# A nanobody against a Bippervirus Acb2/Tad1 hairpin protein

The target is an Acb2/Tad1 hairpin domain-containing protein from Bippervirus. Its largely helical site has hydrophobic patches around Phe15, Tyr27 and Ala37, together with two acids, Asp41 and Glu58.

Target sequence: MYSTQQSSEDIQRRFGEVEDDQRVKAYLLAGKVTELAHYLDATLPPGRDKALALTHLEDVLGRGVRALQRGGK

Starting nanobody: QVQLVESGGGLVQPGRSLRLSCAASGYPLRYSSIAWYRQAPGKQRELVASISFTGETNYADSVKGRFTISRDNGKNTVYLQMNSLKPEDTAVYYCNVLYNPYWGQGTQVTVSS

A model of the two together, with the target as the first chain:
Amino acid sequence: MYSTQQSSEDIQRRFGEVEDDQRVKAYLLAGKVTELAHYLDATLPPGRDKALALTHLEDVLGRGVRALQRGGK
Amino acid sequence: QVQLVESGGGLVQPGRSLRLSCAASGYPLRYSSIAWYRQAPGKQRELVASISFTGETNYADSVKGRFTISRDNGKNTVYLQMNSLKPEDTAVYYCNVLYNPYWGQGTQVTVSS
Repeated sequence: MYSTQQSSEDIQRRFGEVEDDQRVKAYLLAGKVTELAHYLDATLPPGRDKALALTHLEDVLGRGVRALQRGGK
Repeated sequence: QVQLVESGGGLVQPGRSLRLSCAASGYPLRYSSIAWYRQAPGKQRELVASISFTGETNYADSVKGRFTISRDNGKNTVYLQMNSLKPEDTAVYYCNVLYNPYWGQGTQVTVSS
């Protein structure tokens, strides 16, 4: 019982790395998400809908990064 | 442009603890996803831990159970608590906003007898 070590469980976890040519797009996307999160926090009254909006906004970032990683497939 | 400053590194014996700090001035970290990275001599920089802006954390397998990332929004600071340090943890540690291409100077952690 001996497994080869070339691990490919690396790095592509939730907000994993992107290729260098896509990194600027990911950086700008993350920045826009952050700006919108600040706006929602400042503008929306406290409550469940505000919390959900911020959670969904994080999912937007995750999906956007995944799209950059996959090149649209 | 985000400017983050790492601090808290030092020389410690195996099995000891250190807490690293990552502070920003003029840039609220509350809704940023922040990560700690490390780079040992001759190796590529690697992701160690991350905290999303909703507070979800992720860790590299090599540090799970020993390292804890946290955020104090009141102090605009992200921490990396490093317990049970091993010689393999020796590296320069950097914090950064995810995907930001601009790196700080980092803080050296050396685990040695």

All structures and outcomes here come from prediction, with nothing measured. Numbering is sequential along each chain. Each mutant is compared with the parent sequence, the best design so far, which changes only when a mutant outranks it.

## CDR1 and CDR3

Ser32→Phe in CDR1 with Tyr99→Leu in CDR3 ranks lower. Ser32 only grazes target Thr34, but Tyr99 hydrogen-bonds to the target's Gly16 backbone and lies against Val18, Ala26, Tyr27 and Val65. Leucine lacks both ring and hydroxyl, a plausible cost, though the mutant cannot be placed reliably.

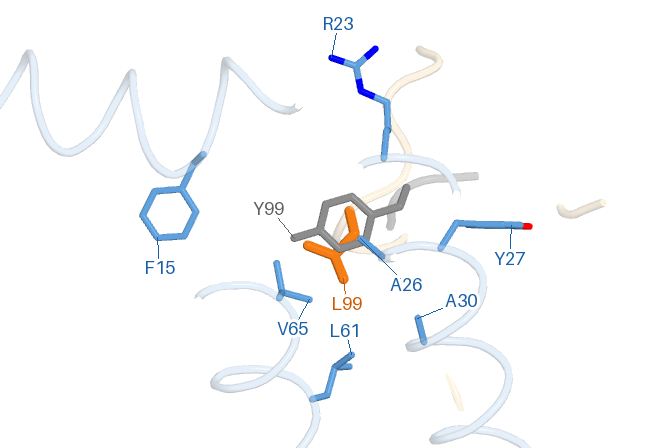
Tyr99→Leu near target Phe15, Ala26, Tyr27 and Val65, with the old side chain gray, the new orange and target residues blue. Throughout, dashed lines are the polar contacts of just the one model drawn; the text goes by what most predictions agree on, which may be fewer bonds.

Tyr31→Gly with Pro101→Leu is computed to be unfavorable. Tyr31 covers target Ala37, His38 and Leu54 and hydrogen-bonds to Asp41, while Pro101 rests on target Tyr27. No dependable pose emerges, but glycine would give up that whole aromatic surface.

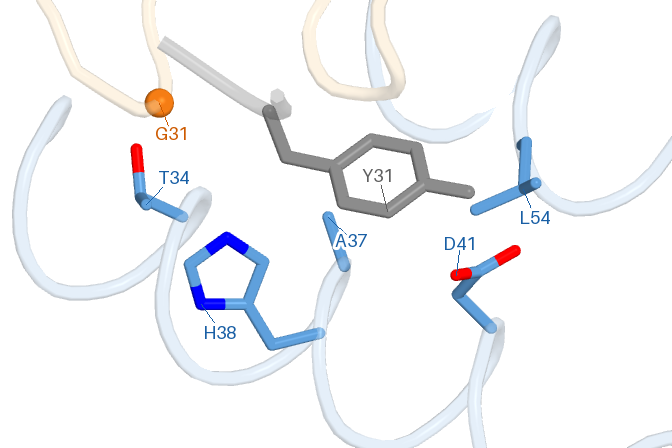
Tyr31→Gly beside target Thr34, Ala37, His38, Asp41 and Leu54.

Pro28→Leu with Tyr31→Trp, both in CDR1, ranks higher and becomes the parent sequence. Leucine takes over proline's contact with target His38, and tryptophan keeps tyrosine's partners, including the hydrogen bond to target Asp41. Larger side chains may cover the patch more fully, though the unchanged contacts do not establish that.

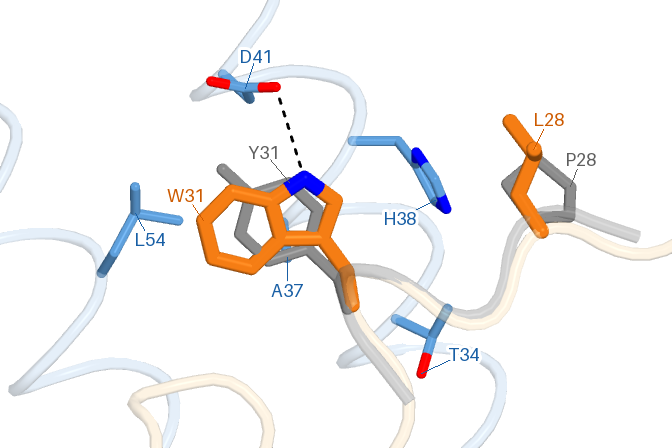
Pro28→Leu and Tyr31→Trp near target Ala37, His38 and Asp41.

## Around target Glu58 and Tyr27

Together, the CDR2 mutations Ser52→Asn, Phe53→Lys and Glu56→Gln make a far poorer predicted binder. In the parent sequence, Ser52 hydrogen-bonds to target Glu58, Glu56 pairs with target Arg14, and Phe53 nestles against target Val33 and Leu57. The mutant's placement is uncertain, but a charged lysine would suit that hydrophobic spot poorly.

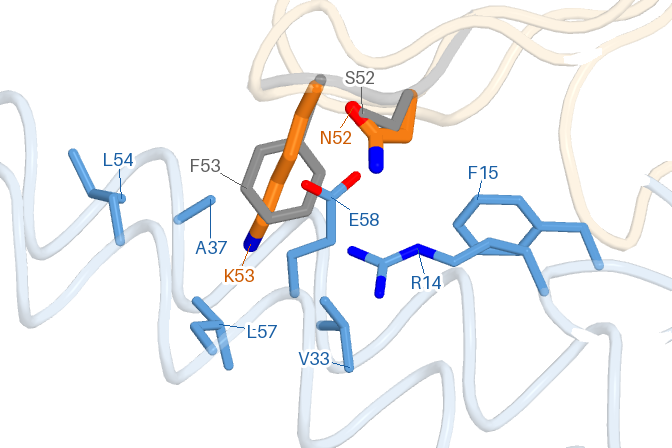
Phe53→Lys and Ser52→Asn overlaid on the parent pose, near target Val33, Leu57 and Glu58.

In CDR3, Tyr99→Arg with Pro101→Ala is predicted to destabilize the complex greatly. Arginine brings charge to tyrosine's mostly nonpolar surroundings, and alanine offers target Tyr27 less surface than proline. Either could matter, and there is no trustworthy structure to consult.

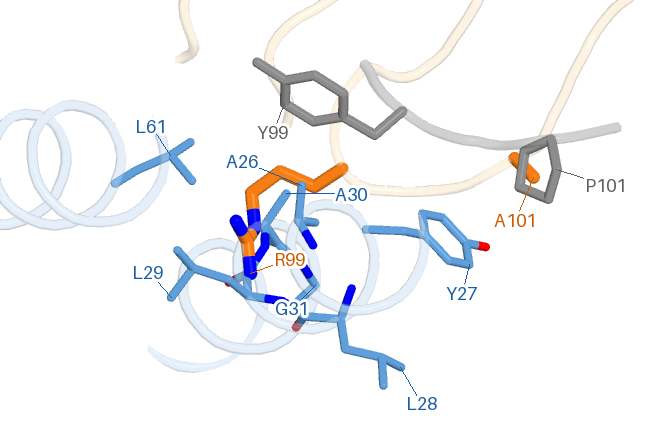
Tyr99→Arg and Pro101→Ala overlaid on the parent pose, near target Ala26, Tyr27 and Leu61.

Ser52→Gly with Glu56→Asn is predicted to be helpful, and both mutations are carried forward. The new residues only brush target Glu58. Ser52's hydrogen bond goes, as do Glu56's salt bridge and Trp31's hydrogen bond to target Asp41. However, Glu56 sits close to Glu58 before the change, so relieving repulsion between the acids may outweigh those losses.

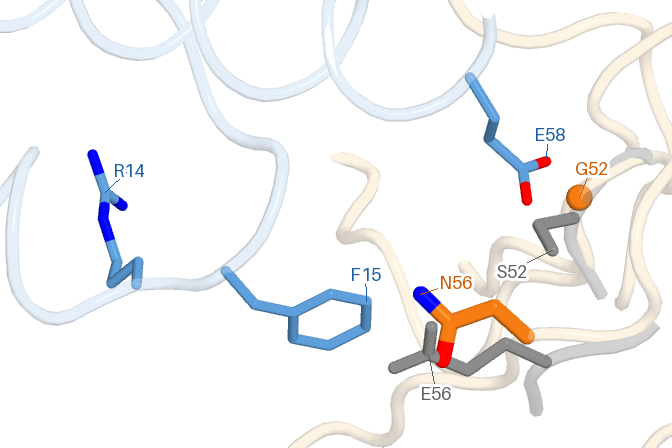
Ser52→Gly and Glu56→Asn with target Arg14, Phe15 and Glu58.

Gly52→Thr with Asn100→Ser ranks far lower. Threonine gains a hydrogen bond to target Glu58, and position 100 in CDR3 stays against target Tyr27. But the nanobody shifts, taking Phe53 off target Ala37 and Tyr99 off target Val18 and Tyr27. The new bond may come at the expense of aromatic packing.

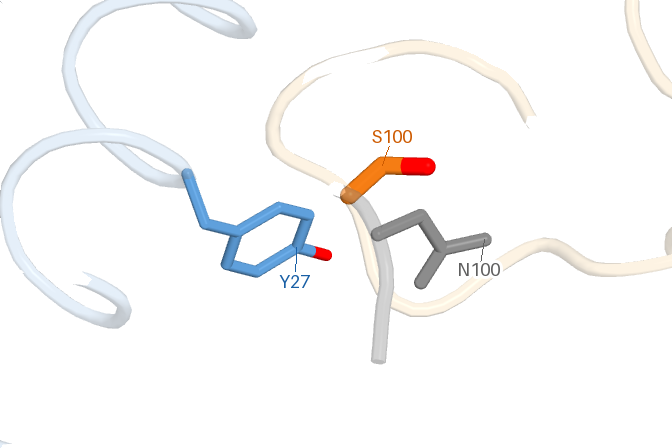
Asn100→Ser beside target Tyr27, with the parent overlaid on the new pose.

## The three loops, from target Phe15 to Glu58

Trp31→Tyr with Leu98→Arg is a poorer predicted binder. Where Leu98 in CDR3 skims target Tyr27 and Ala30, arginine forms a salt bridge with target Glu17 and hydrogen-bonds to the Phe15 backbone. Tyr31 bonds to target Asp41, while Tyr99 loses target Val18. Perhaps the added polar contacts do not repay the cost of shedding water.

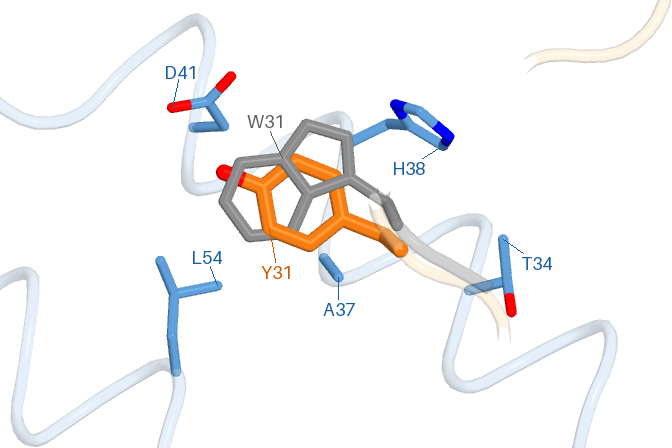
Trp31→Tyr among target Thr34, Ala37, His38, Asp41 and Leu54.

Pairing Gly52→Val with Leu98→Val is computed to be unfavorable. Both valines reach target Phe15, but Val52 also presses on target Glu58, which loses its hydrogen bond to the binder's Phe53 backbone. A branched side chain at 52 may crowd that acid.

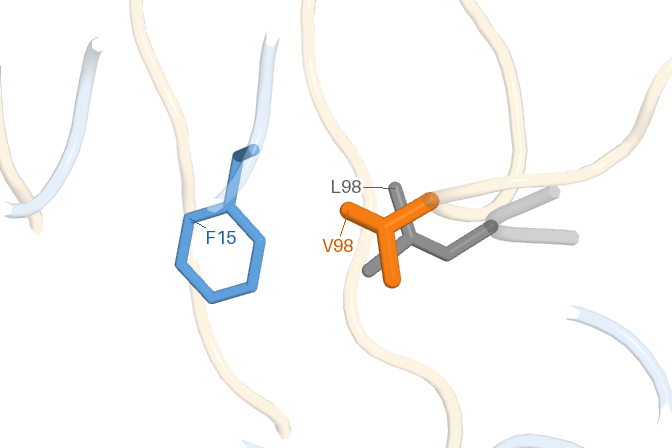
Leu98→Val beside target Phe15.

Reverting two positions, Trp31→Tyr and Gly52→Ser, is predicted to be harmful. Tyrosine and serine restore hydrogen bonds to target Asp41 and Glu58, respectively, so the contacts do not explain the decline.

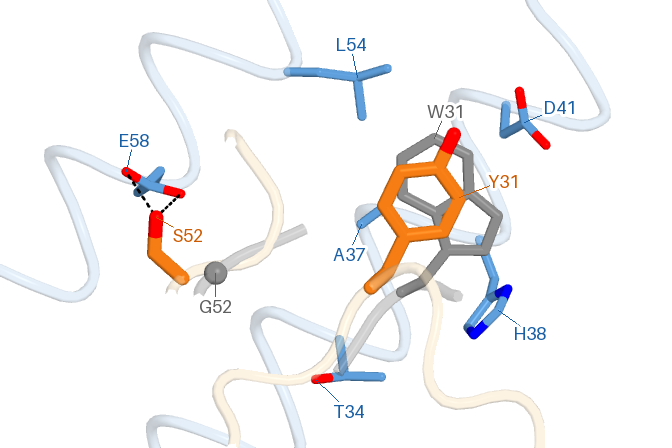
Trp31→Tyr and Gly52→Ser near target His38, Asp41 and Glu58.

The CDR3 mutant Leu98→Tyr with Pro101→Asn ranks lower. Tyr98 reaches target Phe15, while position 101 trades its packing against target Tyr27 for a hydrogen bond to Arg23, and the pose shifts. Losing proline's rigidity and ring contact may be the cost.

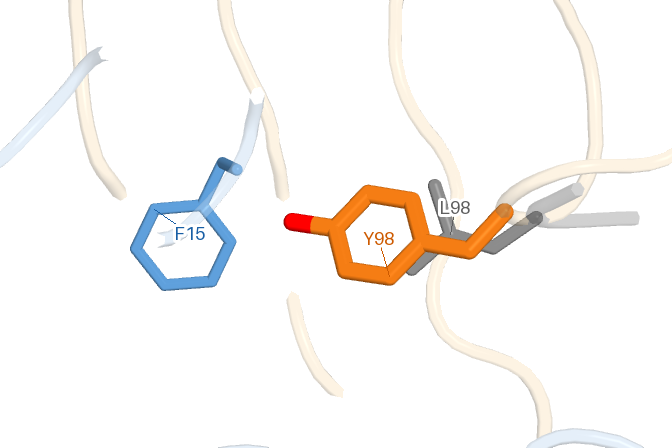
Leu98→Tyr beside target Phe15.

Ser32→Gln, Gly52→Tyr and Phe53→Gly together are predicted to be very harmful. Two small residues at the margin of contact become bulky, and the Phe53 ring disappears from among target Val33, Ala37, Leu54 and Leu57. Crowding and lost packing are both plausible, but the prediction settles on no convincing arrangement.

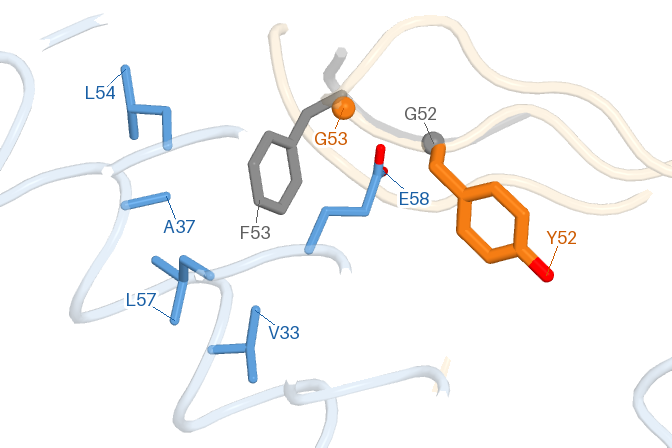
Phe53→Gly and Gly52→Tyr overlaid on the parent pose, near target Val33, Ala37, Leu57 and Glu58.

Thr54→Lys with Asn100→Val is computed to be strongly unfavorable. Thr54 in CDR2 holds target Glu58 through backbone and side-chain hydrogen bonds. Lysine makes neither and lies against target Leu54 in a different pose, while Val100 still meets target Tyr27. A positive charge seems no substitute for threonine's short, well-placed hydroxyl.

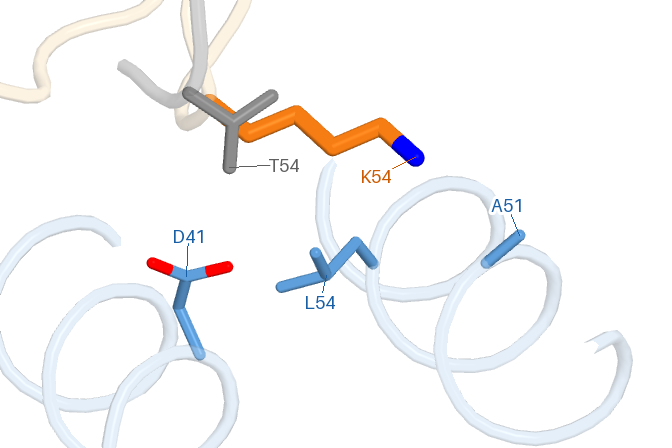
Thr54→Lys near target Asp41, Ala51 and Leu54, with the parent overlaid on the new pose.

## Around target Ile11, Phe15 and Tyr27

Trp31→Tyr, Ser50→Ile and Asn100→Ser give a far better predicted binder, which becomes the parent sequence. Ser50 in CDR2 scarcely reaches target Phe15, whereas isoleucine packs against both Phe15 and Ile11. Tyr31 hydrogen-bonds to target Asp41, and Ser100 stays on target Tyr27. The pose shifts, adding salt bridges from Arg30 to target Asp41 and from framework Arg45 to target Glu17, plus a hydrogen bond from Ser32 to target Thr34, while Tyr99 leaves Tyr27.

Filling the hydrophobic patch with Ile50 is a tempting explanation, since the other two mutations also occur in lower-ranking mutants, but none of the three is tested alone.

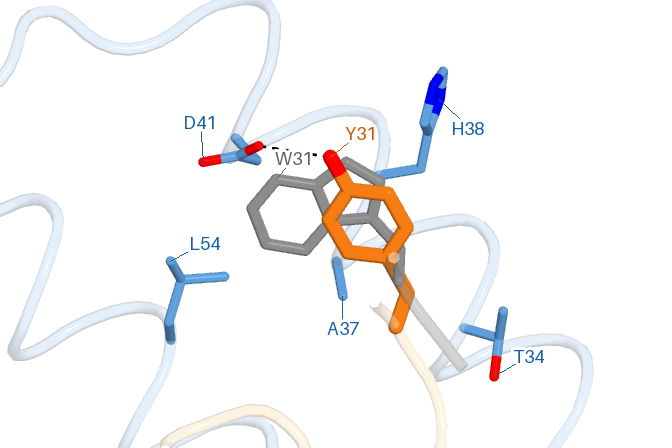
Trp31→Tyr against target Thr34, Ala37, His38, Asp41 and Leu54.

Leu98→Ile with Ser100→Asn ranks far lower. Little changes locally, as position 98 remains marginal and position 100 still touches target Tyr27. Elsewhere, Tyr99 regains Tyr27, but binder Ser32, Arg45 and Asn58 lose their polar links to target Thr34, Glu17 and Arg14, respectively. Small CDR3 changes apparently affect how the rest of the interface fits.

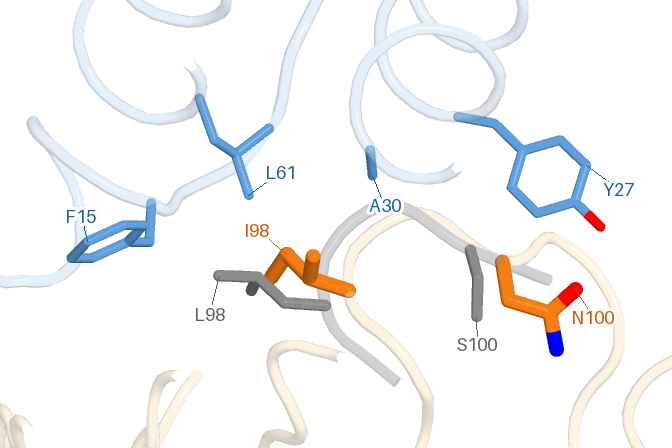
Leu98→Ile and Ser100→Asn with target Phe15, Tyr27, Ala30 and Leu61.

Combining Phe53→His, Asn58→Met and Ser100→Tyr is predicted to destabilize the complex severely. Histidine puts a polar ring in phenylalanine's hydrophobic seat, methionine cannot replace the hydrogen bond from CDR2's Asn58 to target Arg14, and tyrosine adds bulk beside target Tyr27. The pose is too uncertain to say which matters.

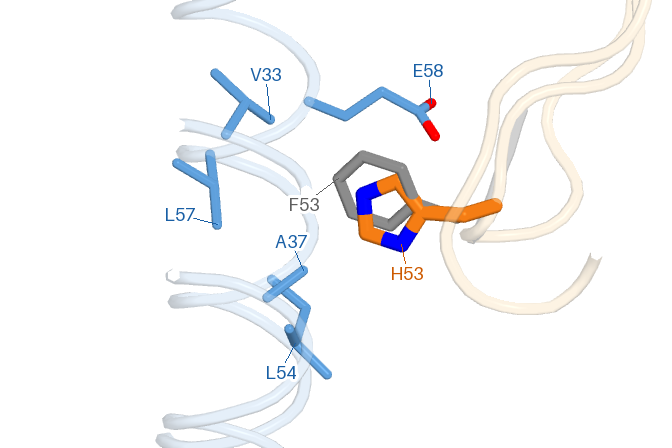
Phe53→His overlaid on the parent pose, among target Val33, Ala37, Leu54, Leu57 and Glu58.

## The whole interface

The best design is the Trp31→Tyr, Ser50→Ile, Asn100→Ser mutant, which ranks far higher than the start. Its net mutations are Pro28→Leu, Ser50→Ile, Ser52→Gly, Glu56→Asn and Asn100→Ser.

Final nanobody: QVQLVESGGGLVQPGRSLRLSCAASGYLLRYSSIAWYRQAPGKQRELVAIIGFTGNTNYADSVKGRFTISRDNGKNTVYLQMNSLKPEDTAVYYCNVLYSPYWGQGTQVTVSS

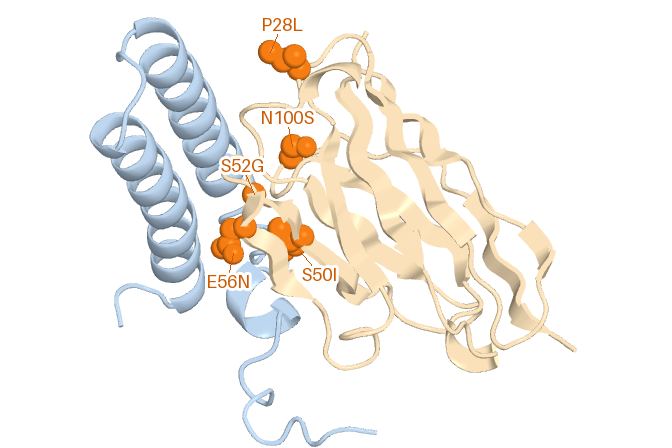
The final complex, with the target pale blue, the binder pale orange and side chains that differ from the start as orange spheres.

The predictions favor three aromatic anchors on the binder: tyrosine or tryptophan at 31 against target Ala37, His38 and Asp41; Phe53 against target Val33, Ala37, Leu54 and Leu57; and Tyr99 against target Phe15, Ala26, Leu61 and Val65. They also favor covering target Ile11 and Phe15 with hydrophobic Ile50, alongside binder Leu47 and Asn58.

Near target Glu58, the preferred binder has glycine at 52, hydrogen-bonding Thr54 and a neutral residue at 56. Compact Ser100 and Pro101 join Tyr102 around target Tyr27, while Arg30 and Arg45 supply salt bridges.

Because every mutant combines changes, these preferences are inferences. They argue against shrinking or charging the anchors, enlarging position 52, replacing Pro101, or adding hydrogen bonds at the expense of packing.